The target was a metal-dependent hydrolase, possibly just one domain of it: MNARGHFLVGAATGIALSLTKQLIQKELYPAREFDFGECATYALVGGGMALVPDLLEPSLRNPNHRQFCHSVVFGGLVLYACCGKHTHSLPVAARDLLAVGAMAYCSHLSVDALTPRSIRFC

The starting nanobody, numbered sequentially along the chain: QVQLQESGGGLVQPGGSLRLSCAASGSSSSPDDMGWYRQAPGKQRELVAAIDSGGGADYADSVKGRFTISRDNAKNTVYLQMNSLKPEDTAVYYCTALRVFALEFYWGQGTQVTVSS

Here is the predicted structure of the unmutated complex.
């Protein structure tokens, strides 16, 4: 999938996370109004972070560009770095944006995993 | 294992004021939302007020203009300033906290507020 495709999947991931979050918030706190600005922010962060794996390992000079930064193990390292216990001291907005970014990164790897070459474990 | 500890409840005359406080402890992770529910004897729990991490506040219609919710993110503490109290406000007030992406919704032990002559 090309960069536009990954951006769109990442942006959709961000939108889905914002919608899910706000639906849970409205269920538990019914007077809450929908925040369209958050939805837009999550879309932009999600779209941008979905491009990062190919920025780290570009395909232009390496037909096997899906190496360590496209691996299952590295996806796990990204999730730990963005969502692990050490992020619990961060402001809520930063913590939530890290989660959006990590999910968008993994959306790139998941889409690539569905191609014939897939991704490596390491 | 977040623990919510309420304080500030008590007995007050109609027209009086109370300020409830609730501190979250046991985890350094700040909640997305904090709020207050109340339950009067023989009635179902109802939302009183809620506040998000950015300070956006929402209120039940029955308390608008009389109650003010506020939040100190550095202390993970939420406050409920209750003014112009009425006997109908008599209830156990429960602090709540929501961490959306952790799928965690916490309740405090409750604090009794009694408005009576």
């Amino acid at each position: 999938m090309n960069a536009r495709g990954h951006f769109l999947v990442g942006a959709a991931t961000g939108i889905a996370l914002s919608l899910t979050k706000q639906l849970i918030q409205k269920e538990l706190y019914p007077a809450r109004e929908f925040d369209f600005g958050e939805c837009a922010t999550y879309a932009l962060v999600g779209g941008g972070m979905a491009l990062v794996p190919d920025l780290l390992e570009p395909s232009l000079r390496n037909p096997n560009h899906r190496q360590f930064c496209h691996s299952v193990v590295f996806g796990g390292l990204v999730l730990y770095a963005c969502c692990g216990k050490h992020t619990h001291s961060l402001p809520v907005a930063a913590r939530d944006l890290l989660a959006v970014g990590a999910m968008a990164y993994c959306s790139h790897l998941s889409v690539d995993a569905l191609t014939p070459r897939s991704i490596r474990f390491c | 294992q977040v623990q919510l500890q309420e304080s500030g409840g008590g007995l007050v005359q109609p027209g009086g004021s109370l300020r409830l406080s609730c501190a979250a402890s046991g985890s350094s992770s700040s909640p997305d939302d904090m709020g207050w529910y109340r339950q009067a004897p023989g009635k179902q729990r109802e939302l009183v007020a809620a506040i998000d991490s950015g300070g956006g506040a929402d209120y039940a219609d029955s308390v608008k203009g009389r109650f003010t919710i506020s939040r100190d993110n550095a202390k993970n503490t939420v406050y409920l300033q209750m003014n112009s109290l009425k006997p109908e406000d008599t209830a156990v007030y429960y602090c709540t906290a929501l961490r959306v992406f952790a799928l965690e919704f916490y309740w405090g032990q409750g604090t009794q507020v009694t408005v009576s002559s």

All structures and binding effects here came from computation, and none was measured in a laboratory.

The first step was S53M in the binder's CDR2, where serine rested against target V92. With this replacement, predicted binding weakened. Methionine only grazed V92, although binder S29 gained a hydrogen bond to the backbone of target H88. The longer side chain probably fitted this spot less well, and serine stayed.

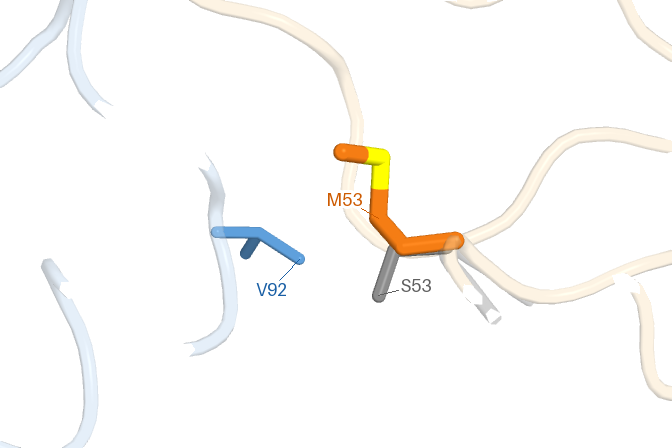
Binder S53M near target V92, with the old side chain gray, the new one orange and target residues blue. The close-ups each come from a single predicted structure, whose polar contacts are dashed; the text goes by what most predictions agree on, which may be fewer bonds.

Next came R99H in CDR3, where arginine had no lasting contact with the target. The model indicated improved binding. Histidine lay against target R95, and binder F101 picked up target A99. A compact, mostly neutral ring plausibly made a better neighbor for R95 than another positive charge. H99 entered the working design.

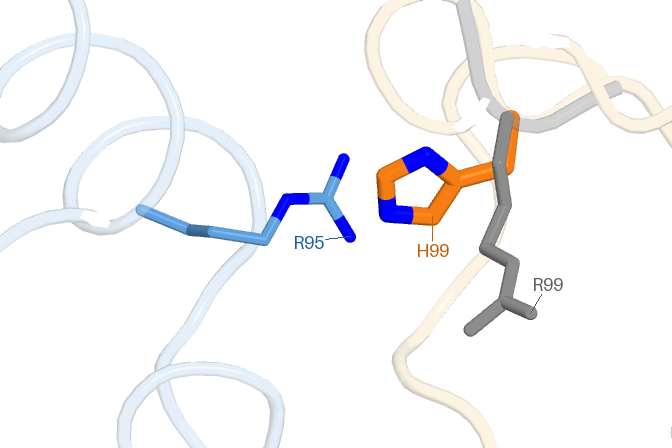
Binder R99H beside target R95.

D33T in CDR1 was then paired with D58W in CDR2. D33 had hydrogen-bonded to target Q25 and touched Q25 and Y29, while D58 lay on target A31 and R32. Carrying both, the modelled complex appeared more stable than the working design. Threonine kept the hydrogen bond and the Y29 contact, and tryptophan extended its reach to target E33. Binder S30 gained a backbone bond with target H88 and binder D32 settled against target K21, while binder S29 lost its bond to target R95. A broad ring covering the target loop may have helped, but the two effects could not be separated. Both were carried forward.

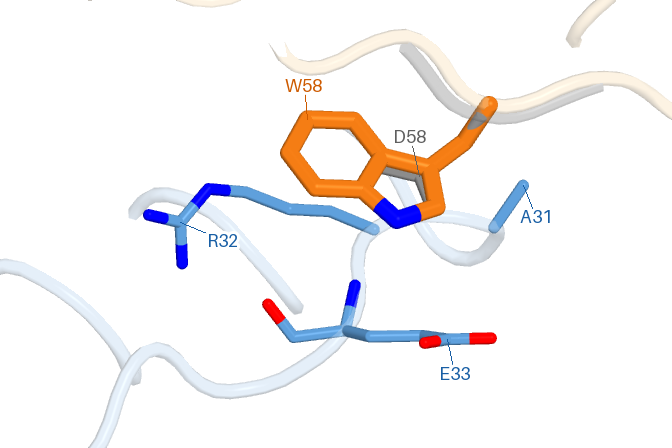
Binder D58W with target A31, R32 and E33.

The following step combined S30T and T33S in CDR1. S30 had backbone hydrogen bonds with target H88 and R95, and T33 met target Q25 and Y29. Introducing the pair lowered predicted binding. T30 touched target V92 but lost the H88 bond, S33 kept threonine's contacts, and binder D32 no longer packed against target K21. Either change could have unsettled the loop, and neither was kept.

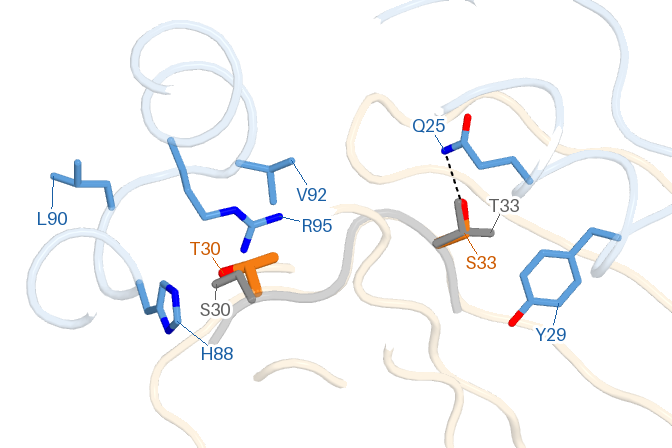
Binder S30T and T33S among target Q25, Y29, H88, L90, V92 and R95.

F105P replaced a CDR3 phenylalanine that lay against target L28 and Y29. With proline there, computed binding weakened sharply. Only the L28 contact remained at that position, and CDR1 lost its H88 backbone bond and its salt bridge to target K21. Proline restricts the backbone and lacks an amide hydrogen, so it may have distorted the loop. F105 stayed.

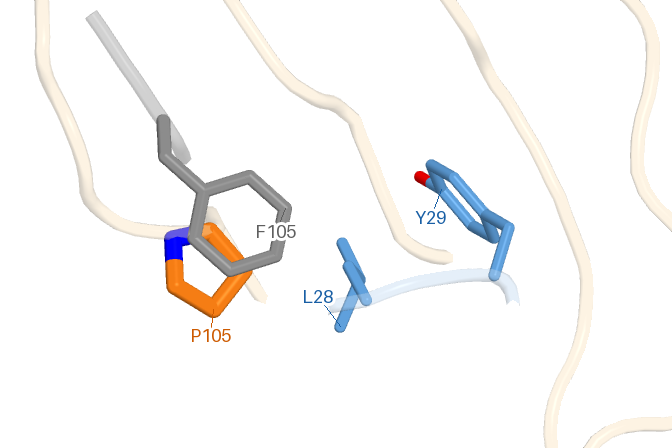
Binder F105P next to target L28 and Y29.

V100K changed a CDR3 valine nestled against target K21, I24 and Q25. The prediction was severely impaired binding, and the variant was dropped. No reliable bound arrangement emerged, so new contacts could not be read. A long, positive side chain presumably suited neither the greasy I24 nor the like-charged K21.

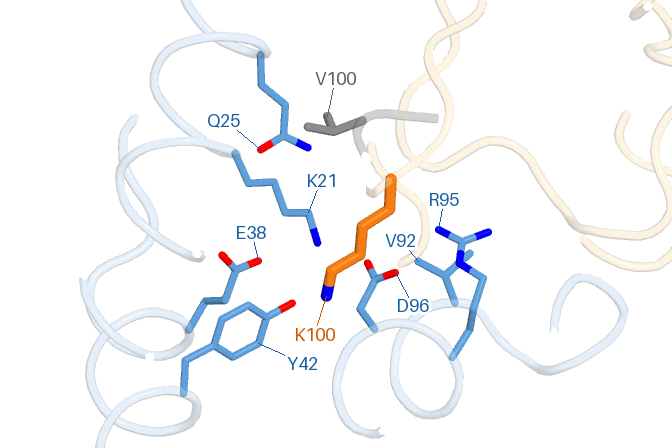
Binder V100K laid onto the earlier design's pose, with target K21, Q25, E38, Y42, V92, R95 and D96.

L98N and F105I were tried together in CDR3. L98 had touched target I24, Q25, L28 and Y29, and F105 shared the last two. Carrying these, the complex was predicted to be far less stable than the working design, and the model could not place the binder with confidence. A polar amide on this largely hydrophobic patch was a plausible cause, though isoleucine could also have contributed. Both were discarded.

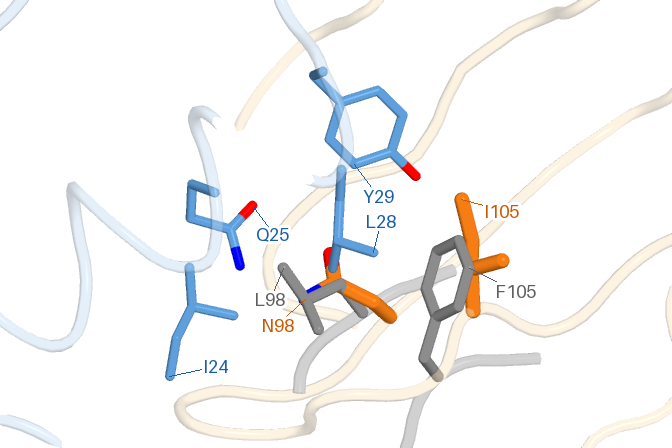
Binder L98N and F105I with target I24, Q25, L28 and Y29.

F105S revisited the phenylalanine on target L28 and Y29. Introducing serine left predicted binding about intact. It merely brushed L28, while binder A97 gained a backbone hydrogen bond to target Y29 and binder S30 lost its H88 bond. The ring thus seemed dispensable, suggesting that proline's earlier cost came from its backbone. With no gain, the working design kept F105.

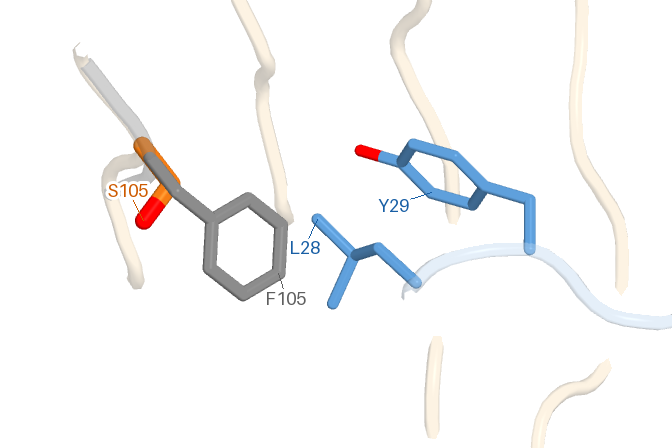
Binder F105S next to target L28 and Y29.

The next step paired D52Y and W58M in CDR2. D52 had formed a salt bridge with target R32, and W58 covered target A31 through E33. With both replacements, modelled binding fell steeply. Tyrosine hydrogen-bonded to R32 but offered no opposite charge, and methionine touched target Y29 while giving up E33. Binder L47, in the framework, also lost target P30. Losing the charge pair or the broad ring could explain the drop, and neither replacement was retained.

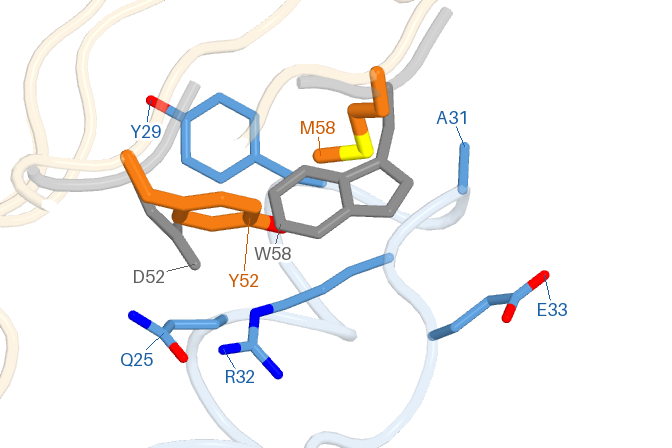
Binder D52Y and W58M with target Q25, Y29, A31, R32 and E33.

S29N altered a CDR1 serine resting on target H88. The model gave essentially unaltered binding. Asparagine kept that contact and added a hydrogen bond to target R95, but binder H99 lost its own bond to R95 and binder S30 its bond to H88. The gain and losses may have cancelled, and S29 stayed.

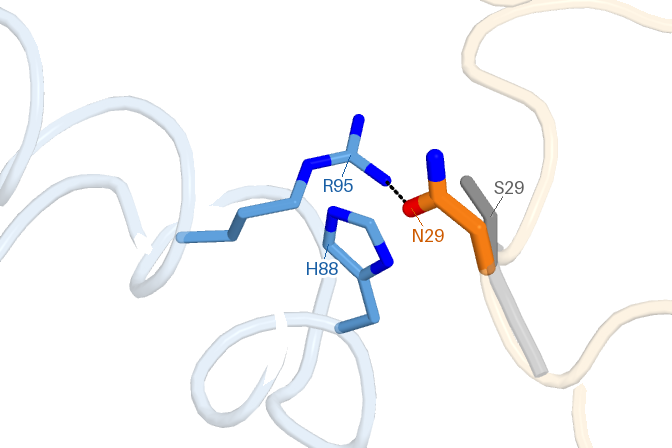
Binder S29N with target H88 and R95.

D32N removed a CDR1 charge that bridged to target K21 and R95 but also sat near the negative target D96. Carrying it, the modelled complex appeared about as stable as the working design. Asparagine traded both salt bridges for a hydrogen bond to D96, and binder S30 and S53 lost contacts too. Relief of the repulsion probably offset these losses. D32 was left in place.

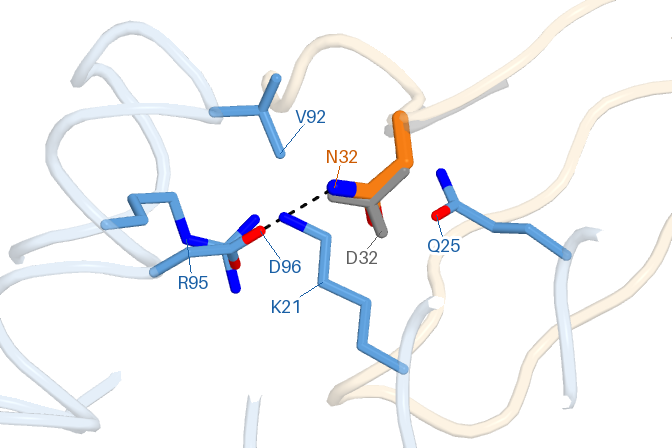
Binder D32N among target K21, Q25, V92, R95 and D96.

D52W then changed only the CDR2 aspartate paired with target R32. Introducing tryptophan lowered predicted binding drastically, leaving no trustworthy pose. Lost charge, added bulk or both were likely responsible, which also cast suspicion on tyrosine at this position earlier. The working design kept D52.

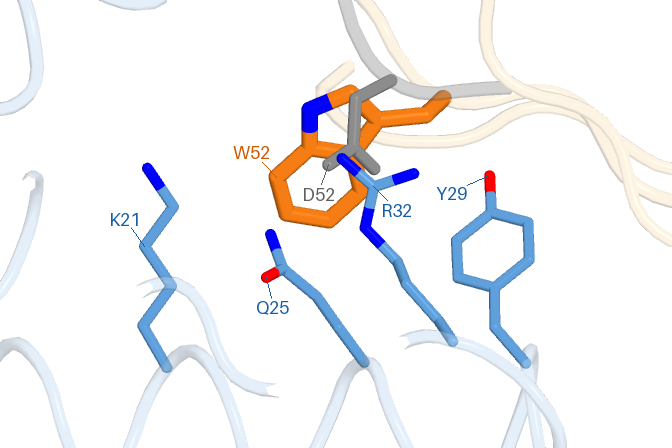
Binder D52W with target K21, Q25, Y29 and R32.

P31Y replaced a CDR1 proline that only skimmed target V92. With tyrosine, predicted binding improved. The new ring made just glancing contact with target V92 and R95, so direct packing did not explain the gain. Neighboring S30 acquired a hydrogen bond to the backbone of target S89, while binder V100 lost touch with target Q25. Removing proline may have let CDR1 settle better. Y31 joined the working design.

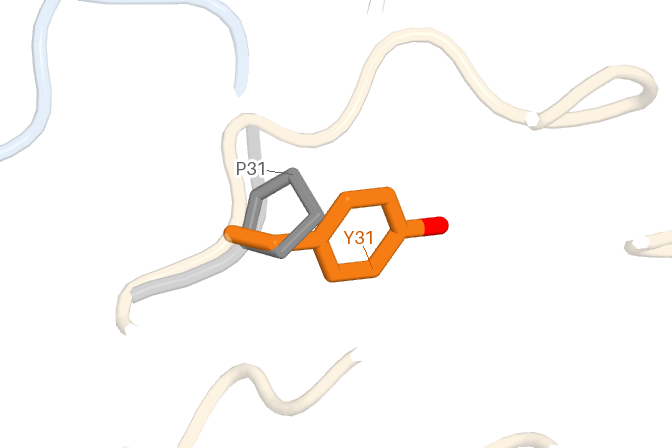
Binder P31Y, with no target residue close enough to be drawn.

W58Y in CDR2 came with H99R in CDR3. W58 lay across target A31 through E33, while H99 by then touched target H88 and R95 and hydrogen-bonded to the latter. The model pointed to impaired binding. Tyrosine kept the same partners. Arginine touched target V92 and formed a salt bridge with D96, but brought its charge close to R95, and binder S30 lost its bonds to target H88, S89 and L90. This fitted the earlier preference for histidine, although the smaller ring at 58 may have contributed. Neither was adopted.

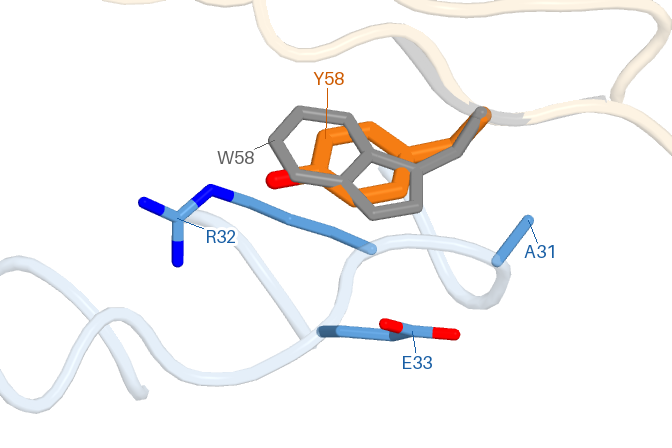
Binder W58Y with target A31, R32 and E33.

F101D changed a CDR3 phenylalanine lying against target L17, K21 and D96. Carrying aspartate, the computed complex appeared much less stable than the working design, and no dependable binding mode was found. The replacement presumably stripped nonpolar cover from L17 and put a negative charge beside D96, which the nearby K21 did not make up for. F101 stayed.

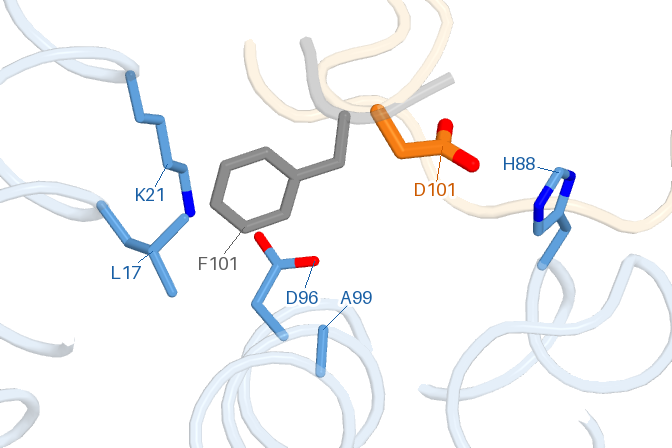
Binder F101D laid onto the earlier design's pose, with target L17, K21, H88, D96 and A99.

Another step joined D52Y in CDR2 with L98Y in CDR3. D52 held the salt bridge to target R32, and L98 sat on target Q25, L28 and Y29. Introducing both greatly lowered predicted binding. Y52 merely leaned on R32, and Y98 lost Q25. Binder D32 and H99 found new partners, but binder S30 lost its bonds to target S89 and R95. Since every variant lacking D52 had fared poorly, the cost of L98Y itself remained uncertain. Both were rejected.

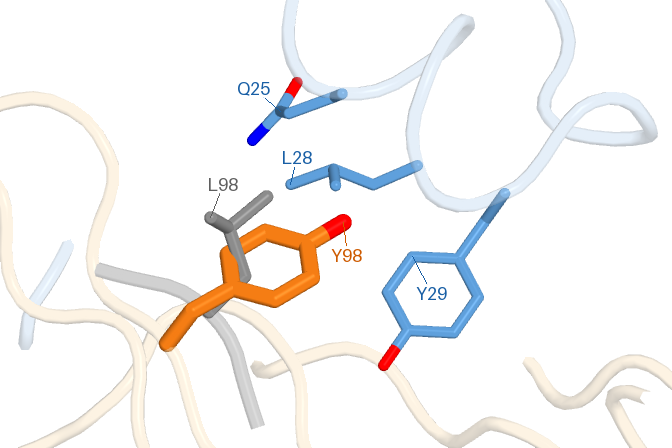
Binder L98Y with target Q25, L28 and Y29.

The best design overall carried P31Y, D33T, D58W and R99H, and was predicted to bind far better than the starting nanobody, with a confidently modelled interface: QVQLQESGGGLVQPGGSLRLSCAASGSSSSYDTMGWYRQAPGKQRELVAAIDSGGGAWYADSVKGRFTISRDNAKNTVYLQMNSLKPEDTAVYYCTALHVFALEFYWGQGTQVTVSS

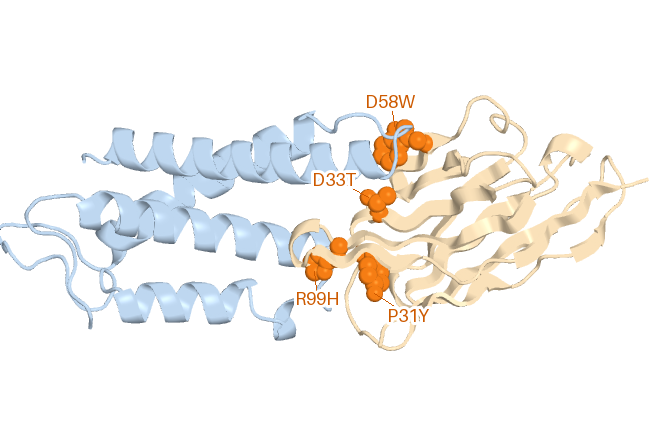
The whole final complex, with the target pale blue, the binder pale orange and the side chains that differ from the start as orange spheres.

The predictions favored nonpolar CDR3 side chains on the target's helical surface from L17 to L28: leucine at binder position 98, valine at 100 and phenylalanine at 101. Lysine at 100 and aspartate at 101 were each very costly, while the evidence at 98 came only from paired replacements. Position 105 tolerated serine but not proline.

Around target Y29 through E33, they favored a small acidic residue at binder 52 facing R32, and disfavored large aromatics there. Tryptophan at 58 and threonine at 33 helped as a pair, while binder L47, A50 and T96 surrounded target Y29.

Along target H88 to R95, the preferred binder residues were histidine over arginine at 99, serine over methionine at 53 and tyrosine over proline at 31, with S30 supplying hydrogen bonds to the target's backbone. Positions 29 and 32 accepted asparagine without benefit. An added hydrogen bond or salt bridge was not enough to improve predicted binding when it came with a nearby like charge or with lost contacts elsewhere.